# Mutations in a minibinder against a ribbon-helix-helix repressor

Target, a ribbon-helix-helix protein repressor from a viral metagenome (possibly a single domain): MIRKPIHTTLSESCHSWIHQEAENIDKTKGQIIDMAIDFYKNNNELLIEYNQAKVFLKELVKSEILENYLKAKPLLQRIVREEMDKNKE

Starting design, a 90-residue minibinder: GKKRKELKNFAKKINFVLDALLFSEKDKKIDKKEQKEILKSGKEVIKILRKHIRIFKKIGKSEEDKEIVEIFEDMADTLAARVKILEKKS

This is the structural model for those sequences.
């Protein structure tokens, strides 16, 4: 496998973590970085979906929807309970 | 933009579903066309909520994330129970 150099800096916590992990599992720091990037590539779609879902649901909470639902909820639950009681007959 | 418009349209659909599920029980017998539309919209709302909840549950671990999941899980479950009853009356 051809390895290409990269010139950059890392945060102190990332640098320390990569150093420790390389020693713990007997790999080079470059191999640890490869593994982390591969993990990120494989999981990036899920993280994007999570952030999009978070924005979507938080905006719904800010809207009148939560208030409207909370007003409707006891009535909807009563309808369901009464129908379930009727079906027991 | 486009995402904000989609959110407004979904919120409008939720309000429609809430009103329709309450109204369909109160004073009027709904026809089959109205019932089909209410069921379709209700199932769509539930599906979209549960999709976002499922994504949240895979990653979200904060107290805020747990609260959001609880609110919308409760909403989806309540709507699903009501939709099931309306579907049986068809």
């Amino acid at each position: 496998m051809i390895r290409k150099p990269i010139h950059t800096t890392l945060s102190e916590s990332c640098h320390s973590w990569i150093h420790q992990e390389a020693e713990n599992i007997d790999k080079t720091k470059g191999q640890i970085i490869d593994m982390a990037i591969d993990f990120y590539k494989n999981n990036n779609e899920l993280l994007i979906e999570y952030n999009q879902a978070k924005v979507f649901l938080k905006e719904l909470v800010k809207s009148e929807i939560l208030e409207n639902y909370l007003k409707a909820k006891p009535l909807l639950q009563r309808i369901v309970r009464e129908e379930m009681d009727k079906n027991k007959e | 933009g486009k995402k904000r418009k989609e959110l407004k349209n979904f919120a409008k659909k939720i309000n429609f579903v809430l009103d329709a599920l309450l109204f369909s029980e109160k004073d009027k017998k709904i026809d089959k066309k109205e019932q089909k539309e209410i069921l379709k919209s209700g199932k769509e709302v539930i599906k979209i909520l549960r999709k976002h909840i499922r994504i949240f549950k895979k990653i979200g671990k904060s107290e805020e994330d747990k609260e959001i999941v609880e609110i919308f899980e409760d909403m989806a479950d309540t709507l699903a129970a009501r939709v099931k009853i309306l579907e049986k009356k068809s």

The site was a helical stretch of the target from about Leu46 to Glu83, where hydrophobic side chains lay among charged ones such as Lys54, Lys58 and Lys73. All three binder helices contacted it. All structures and outcomes were computed, not measured by experiment. Each mutant was built on the running best, initially the starting design, and all mutations were in the binder.

## E25Y+T78S

Binder Glu25 lay against target Ile79, while binder Thr78 hydrogen-bonded to target Tyr69 and packed against it and Leu76. Upon E25Y+T78S, the complex was predicted to form less readily. Tyr25 added a hydrogen bond to target Glu82, and Ser78 kept Tyr69 but lost Leu76. The missing methyl group may have mattered, although neither mutation was tested alone.

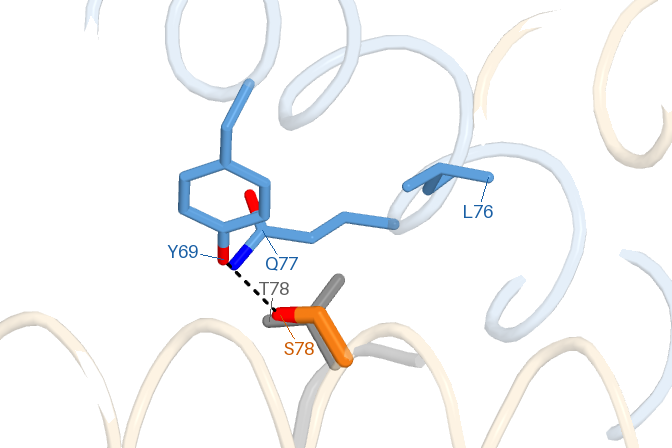
T78S near target Tyr69, Leu76 and Gln77, with the old side chain gray, the new one orange and target residues blue. Dashes in these pictures mark polar contacts in a single prediction; the text counts only contacts that most of the models share.

## L22F+D74G

Binder Leu22 nestled against target Ala72, Leu75 and Leu76. Binder Asp74 hydrogen-bonded to target Tyr69, packed against it and formed a salt bridge with Lys73. The modelled L22F+D74G complex bound far less tightly than the running best. Phe22 reached only target Leu75, and Gly74 kept only a backbone hydrogen bond to Tyr69. Poorer hydrophobic fit, the lost charge pair and glycine's low helix propensity could all have contributed.

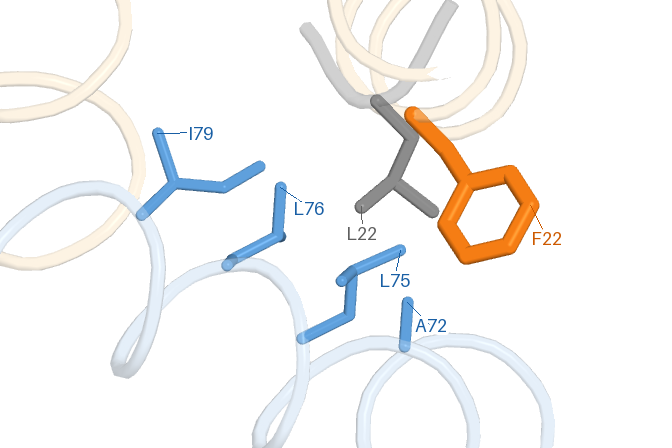
L22F near target Ala72, Leu75, Leu76 and Ile79.

## T78N

Binder Thr78, which contacted target Tyr69 and Leu76, was replaced alone. Predicted affinity for T78N stayed about the same, and the mutation was not kept. Asn78 retained the hydrogen bond to Tyr69 and traded packing on Tyr69 and Leu76 for packing and hydrogen bonding with target Gln77. The amide's new partner may have offset the loss.

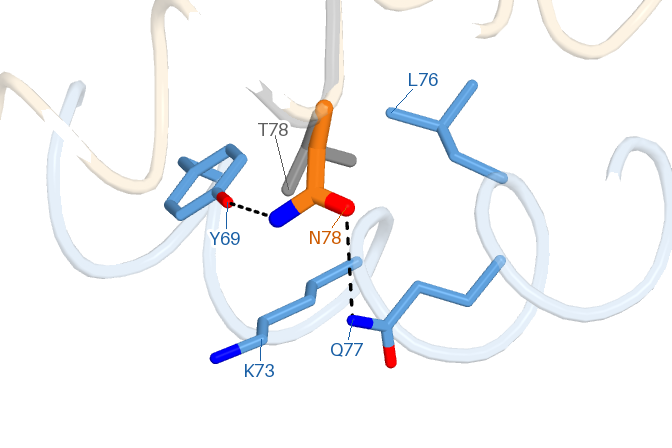
T78N near target Tyr69, Lys73, Leu76 and Gln77.

## L7K+F56V+M75Y+I85V

Binder Leu7 touched target Phe56, Glu59 and Leu60, and binder Phe56 covered target Tyr50, Ala53, Lys54 and Leu57. On the third helix, Met75 met target Tyr69, and Ile85 met target Val80 and Glu83. When these four mutations were introduced, predicted binding improved, and the mutant became the running best.

Lys7 gave up target Leu60 but placed a positive charge beside Glu59. Val56 kept only target Ala53 and Lys54, Tyr75 extended to target Ile65, and Val85 preserved its predecessor's contacts. Binder Glu64 also gained a salt bridge to target Lys54. Better charge pairing and the broader tyrosine surface were plausible causes, but no single mutation could be credited.

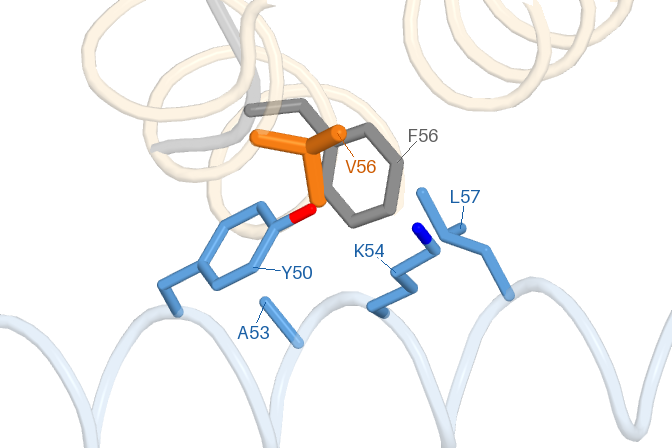
F56V near target Tyr50, Ala53, Lys54 and Leu57.

## N15K+R82E

Binder Asn15 hydrogen-bonded to target Asn68, and binder Arg82 lay along target Leu76, Ile79 and Val80. N15K+R82E left the predicted hold on the target much looser. Lys15 found no stable partner, and Glu82 lost Ile79. Arginine's long aliphatic stem probably suited this hydrophobic patch better than a shorter acid, but its role could not be separated from the lost hydrogen bond.

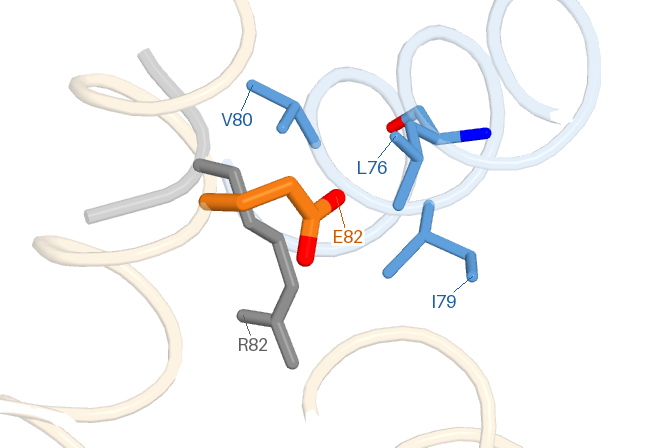
R82E near target Leu76, Ile79 and Val80.

## H52N

Binder His52, in the second helix, rested on target Ala53, Phe56 and Leu57. With H52N, the binder was predicted to grip the target about as well, and the running best was unchanged. Asn52 touched the same residues, suggesting that the imidazole ring was dispensable.

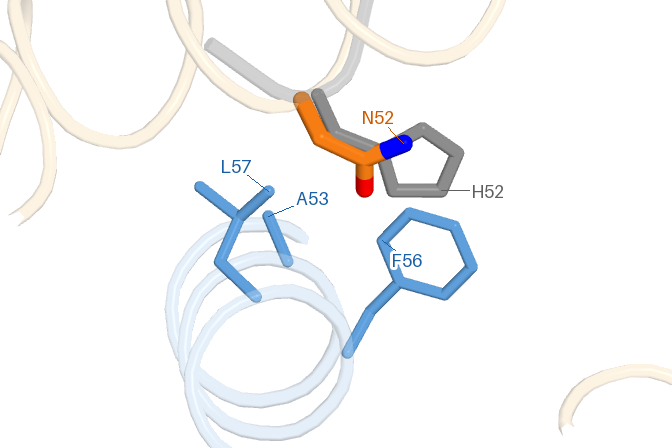
H52N near target Ala53, Phe56 and Leu57.

## D65N

Binder Asp65 formed a salt bridge with target Lys54, and both hydrogen-bonded to and packed against Tyr50. Upon D65N, the complex was expected to form less readily. Asn65 hydrogen-bonded to both residues, but the salt bridge and the packing on Tyr50 disappeared. Because the two side chains are nearly the same size, the negative charge was probably what mattered.

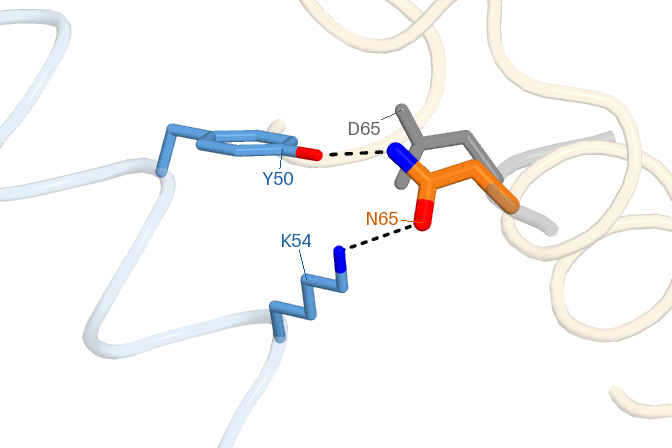
D65N near target Tyr50 and Lys54.

## L49V+D74W

Binder Leu49 only grazed target Leu60, whereas binder Asp74 engaged target Tyr69 and Lys73. The L49V+D74W variant was predicted to bind far less tightly than the running best. No reliable binding pose emerged, so new contacts could not be assigned. As with the earlier glycine mutant, a large loss accompanied removal of Asp74, which hinted that the acid was important, although each case included another mutation.

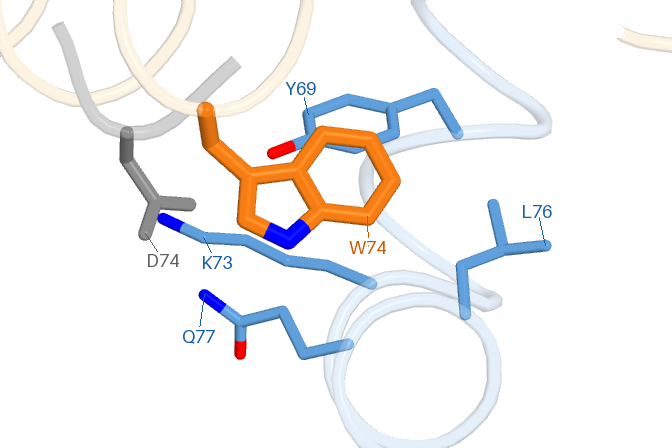
D74W near target Tyr69, Lys73, Leu76 and Gln77.

## F72V

Binder Phe72, in the third helix, packed against target Leu57, Leu60 and Val61. Predicted affinity for F72V went up, and this mutant became the running best. Val72 itself contacted only Leu57, but binder Val56 now reached target Leu57, Asp65 packed against target Lys54, and Ile71 reached target Val61. Binder Lys7 and Asp74 lost some packing. The smaller side chain may have let its neighbors settle closer to the target helix.

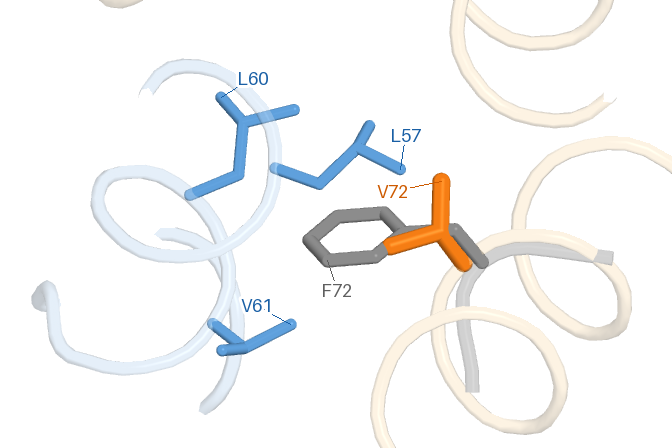
F72V near target Leu57, Leu60 and Val61.

## I14Q+H52N

Binder Ile14, in the first helix, touched target Ile65, and binder His52 still lay on target Ala53, Phe56 and Leu57. When I14Q+H52N was introduced, modelled binding improved, and both mutations were carried forward.

Gln14 and Asn52 kept the same partners. Elsewhere, binder Leu18 shifted from target Ala72 to Tyr69, Glu64 packed against target Lys58, and Ile68 reached target Val61, while Phe10 and Asp65 lost some packing. These shifts did not clearly explain the gain. The earlier neutral result for H52N pointed toward Gln14, but it came from a background that still had Phe72.

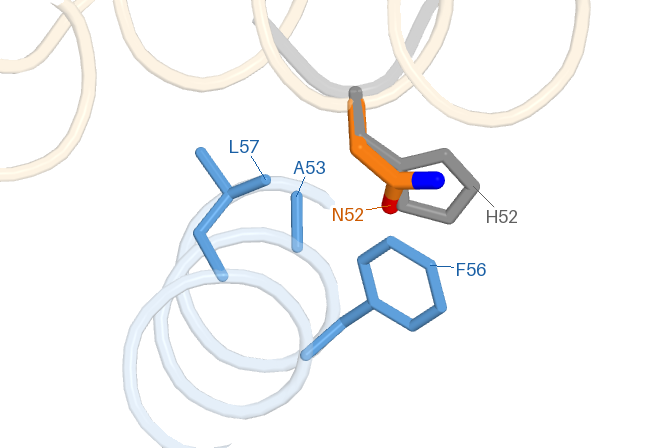
H52N near target Ala53, Phe56 and Leu57.

## I59E+K88N

Binder Ile59 packed against target Leu46 and Tyr50 at one end of the site, and binder Lys88 brushed target Asn87 at the other. I59E+K88N left the predicted hold essentially as it was, and the pair was not adopted. Glu59 of the binder kept Tyr50 but lost Leu46, and Asn88 made no lasting contact. These peripheral contacts apparently contributed little.

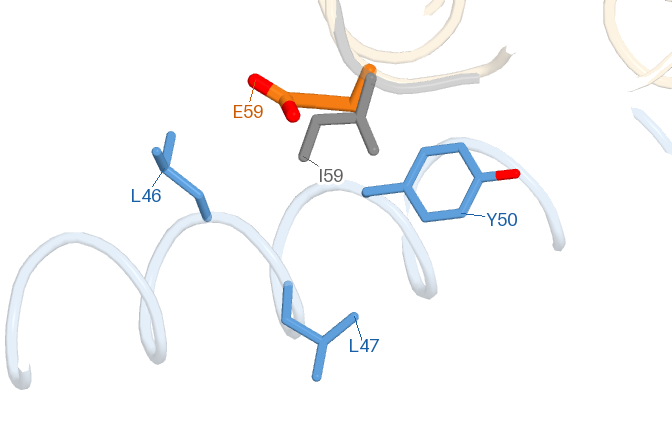
I59E near target Leu46, Leu47 and Tyr50.

## V72F

Binder Val72, which now touched target Leu57 and Leu60, was reverted to phenylalanine. With V72F, the binder was predicted to grip the target less well. The ring regained target Val61, but binder Val56 lost target Leu57, Glu64 lost its packing on target Lys58, and Ile68 lost Val61. Although the first helix gained some contacts, the result supported the inference that bulk here hindered neighboring residues.

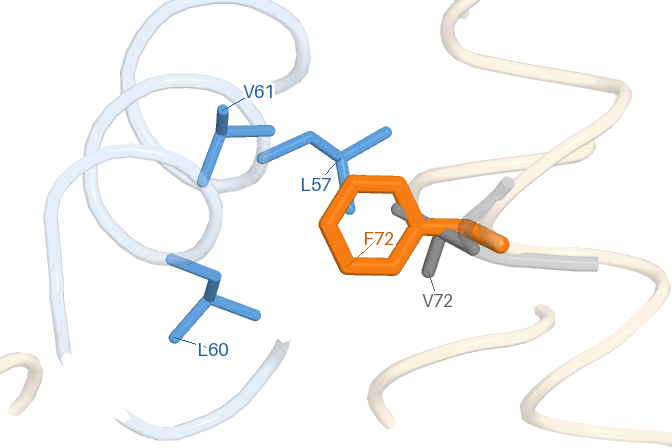
V72F near target Leu57, Leu60 and Val61.

## V72F+K89N

The reversion of binder Val72, beside target Leu57 and Leu60, was combined with replacement of binder Lys89, which had no steady partner. Upon V72F+K89N, the complex was predicted to form less readily. Asn89 hydrogen-bonded to target Glu83, but binder Val56, Glu64 and Ile68 lost the same contacts as with V72F alone. The new bond apparently could not compensate for the ring.

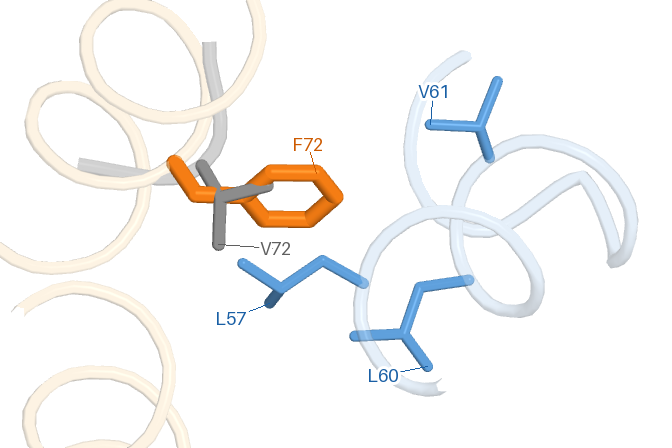
V72F near target Leu57, Leu60 and Val61.

## K89N

Binder Lys89, unpaired near the C terminus, was then replaced alone. The modelled K89N complex bound about as tightly as the running best, which was retained. Asn89 only skimmed target Glu83. This suggested that the position mattered little and that Phe72 had caused the preceding loss.

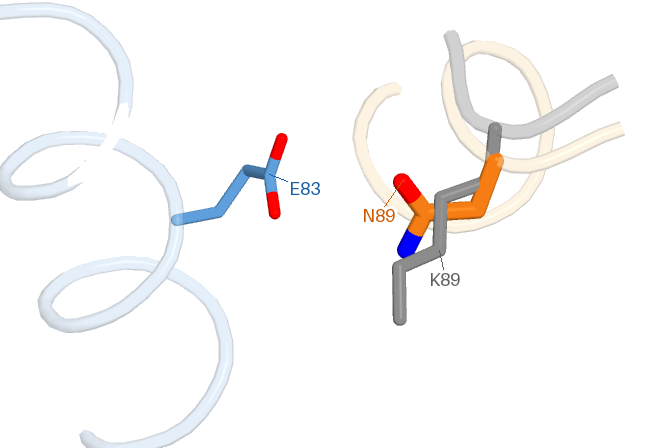
K89N near target Glu83.

## F10L+L22V+E64K+R82Y

Binder Phe10 touched target Phe56, and binder Leu22 touched target Ala72, Leu75 and Leu76. Binder Glu64 formed salt bridges with target Lys54 and Lys58, and Arg82 lay on target Leu76 and Ile79. Predicted affinity for this mutant went down.

Leu10 and Tyr82 preserved the old contacts, but Val22 scarcely reached target Leu75, and Lys64 disengaged from the target. A positive charge facing lysines and a side chain too short for its patch were the likeliest causes, though neither was isolated.

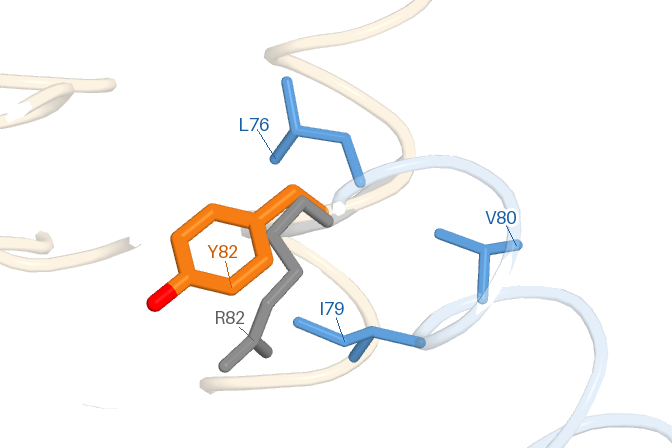
R82Y near target Leu76, Ile79 and Val80.

## I59N

Binder Ile59, on target Leu46 and Tyr50, was changed to a small polar residue. When I59N was introduced, predicted binding was essentially unchanged, and the mutation was not kept. Like glutamate, asparagine retained only Tyr50, again implying that the Leu46 contact was dispensable.

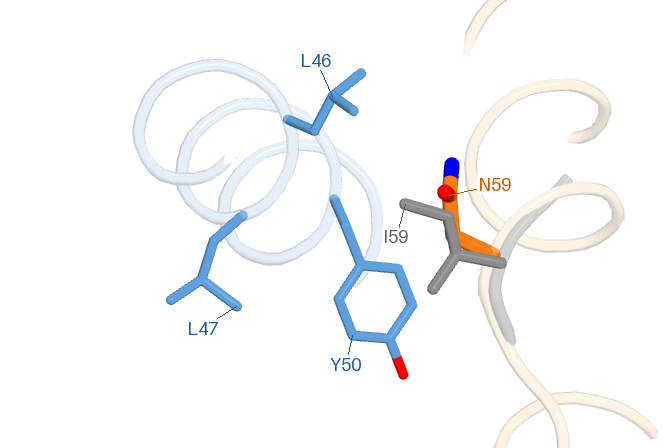
I59N near target Leu46, Leu47 and Tyr50.

## I59L

The same binder isoleucine, against target Leu46 and Tyr50, was exchanged for its isomer. I59L left the computed hold about as it was, so Ile59 remained. Leu59 kept both partners. Acidic, neutral polar and aliphatic residues thus all appeared acceptable at this edge.

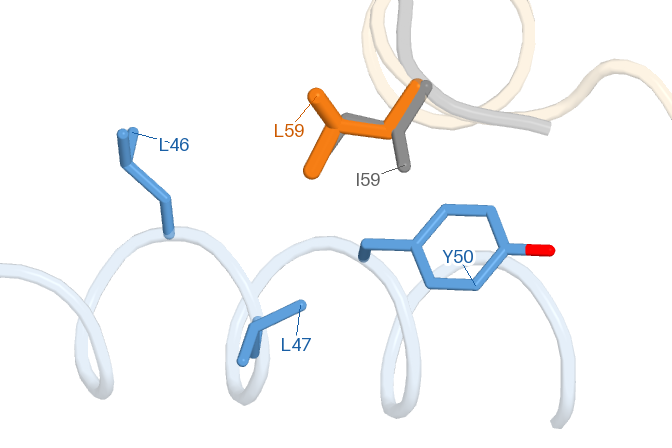
I59L near target Leu46, Leu47 and Tyr50.

## A20G

Binder Ala20, in the first helix, had no persistent contact with the target. With A20G, the predicted grip was about the same, and the mutation was not adopted. Gly20 was likewise out of contact, which probably explained the tolerance.

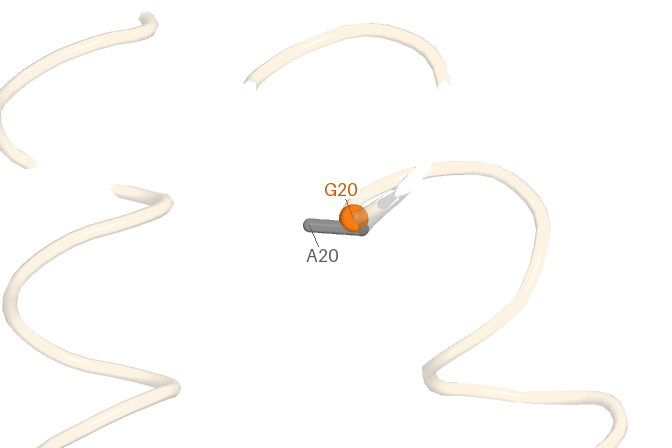
A20G, with no target residue close enough to be drawn.

## Final design and preferences of the target

The best design carried L7K+I14Q+H52N+F56V+F72V+M75Y+I85V. It was predicted to bind far better than the starting design, with a confidently modelled interface.

Final sequence: GKKRKEKKNFAKKQNFVLDALLFSEKDKKIDKKEQKEILKSGKEVIKILRKNIRIVKKIGKSEEDKEIVEIVEDYADTLAARVKVLEKKS

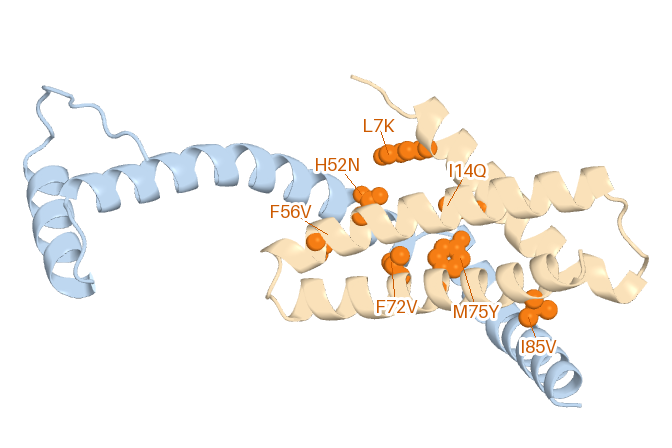
The final complex, with the target pale blue, the binder pale orange and side chains that differ from the start as orange spheres.

The predictions favored acidic binder residues opposite the target's lysines: Asp65 at Lys54, Glu64 at Lys54 and Lys58, and Asp74 at Lys73 and Tyr69. Only the evidence for Asp65 came from a single mutation. Binder Lys7 supplied the opposite pairing, a salt bridge to target Glu59.

Against the hydrophobic surface, fit appeared to count for more than size. Valine was preferred to phenylalanine at binder position 72, facing target Leu57 and Leu60, with Val56, Ile68 and Ile71 packing nearby. Farther along, the best design set Tyr75 and a hydrogen-bonding residue at position 78 (threonine, though asparagine also served) against target Tyr69. It kept a medium aliphatic residue, Leu22, on target Ala72, Leu75 and Leu76, and the long Arg82 on target Leu76 and Ile79. Binder Gln14 and Asn52 showed that amides could also lie against hydrophobic residues, and positions 20, 59, 88 and 89 tolerated the substitutions tried.

The predictions argued most directly against phenylalanine at binder position 72 and against neutralizing Asp65. Less certainly, because the mutations came in combination, they also disfavored removing Asp74, reversing the charge of Glu64, making Leu22 larger or smaller, and the pairs N15K+R82E and E25Y+T78S.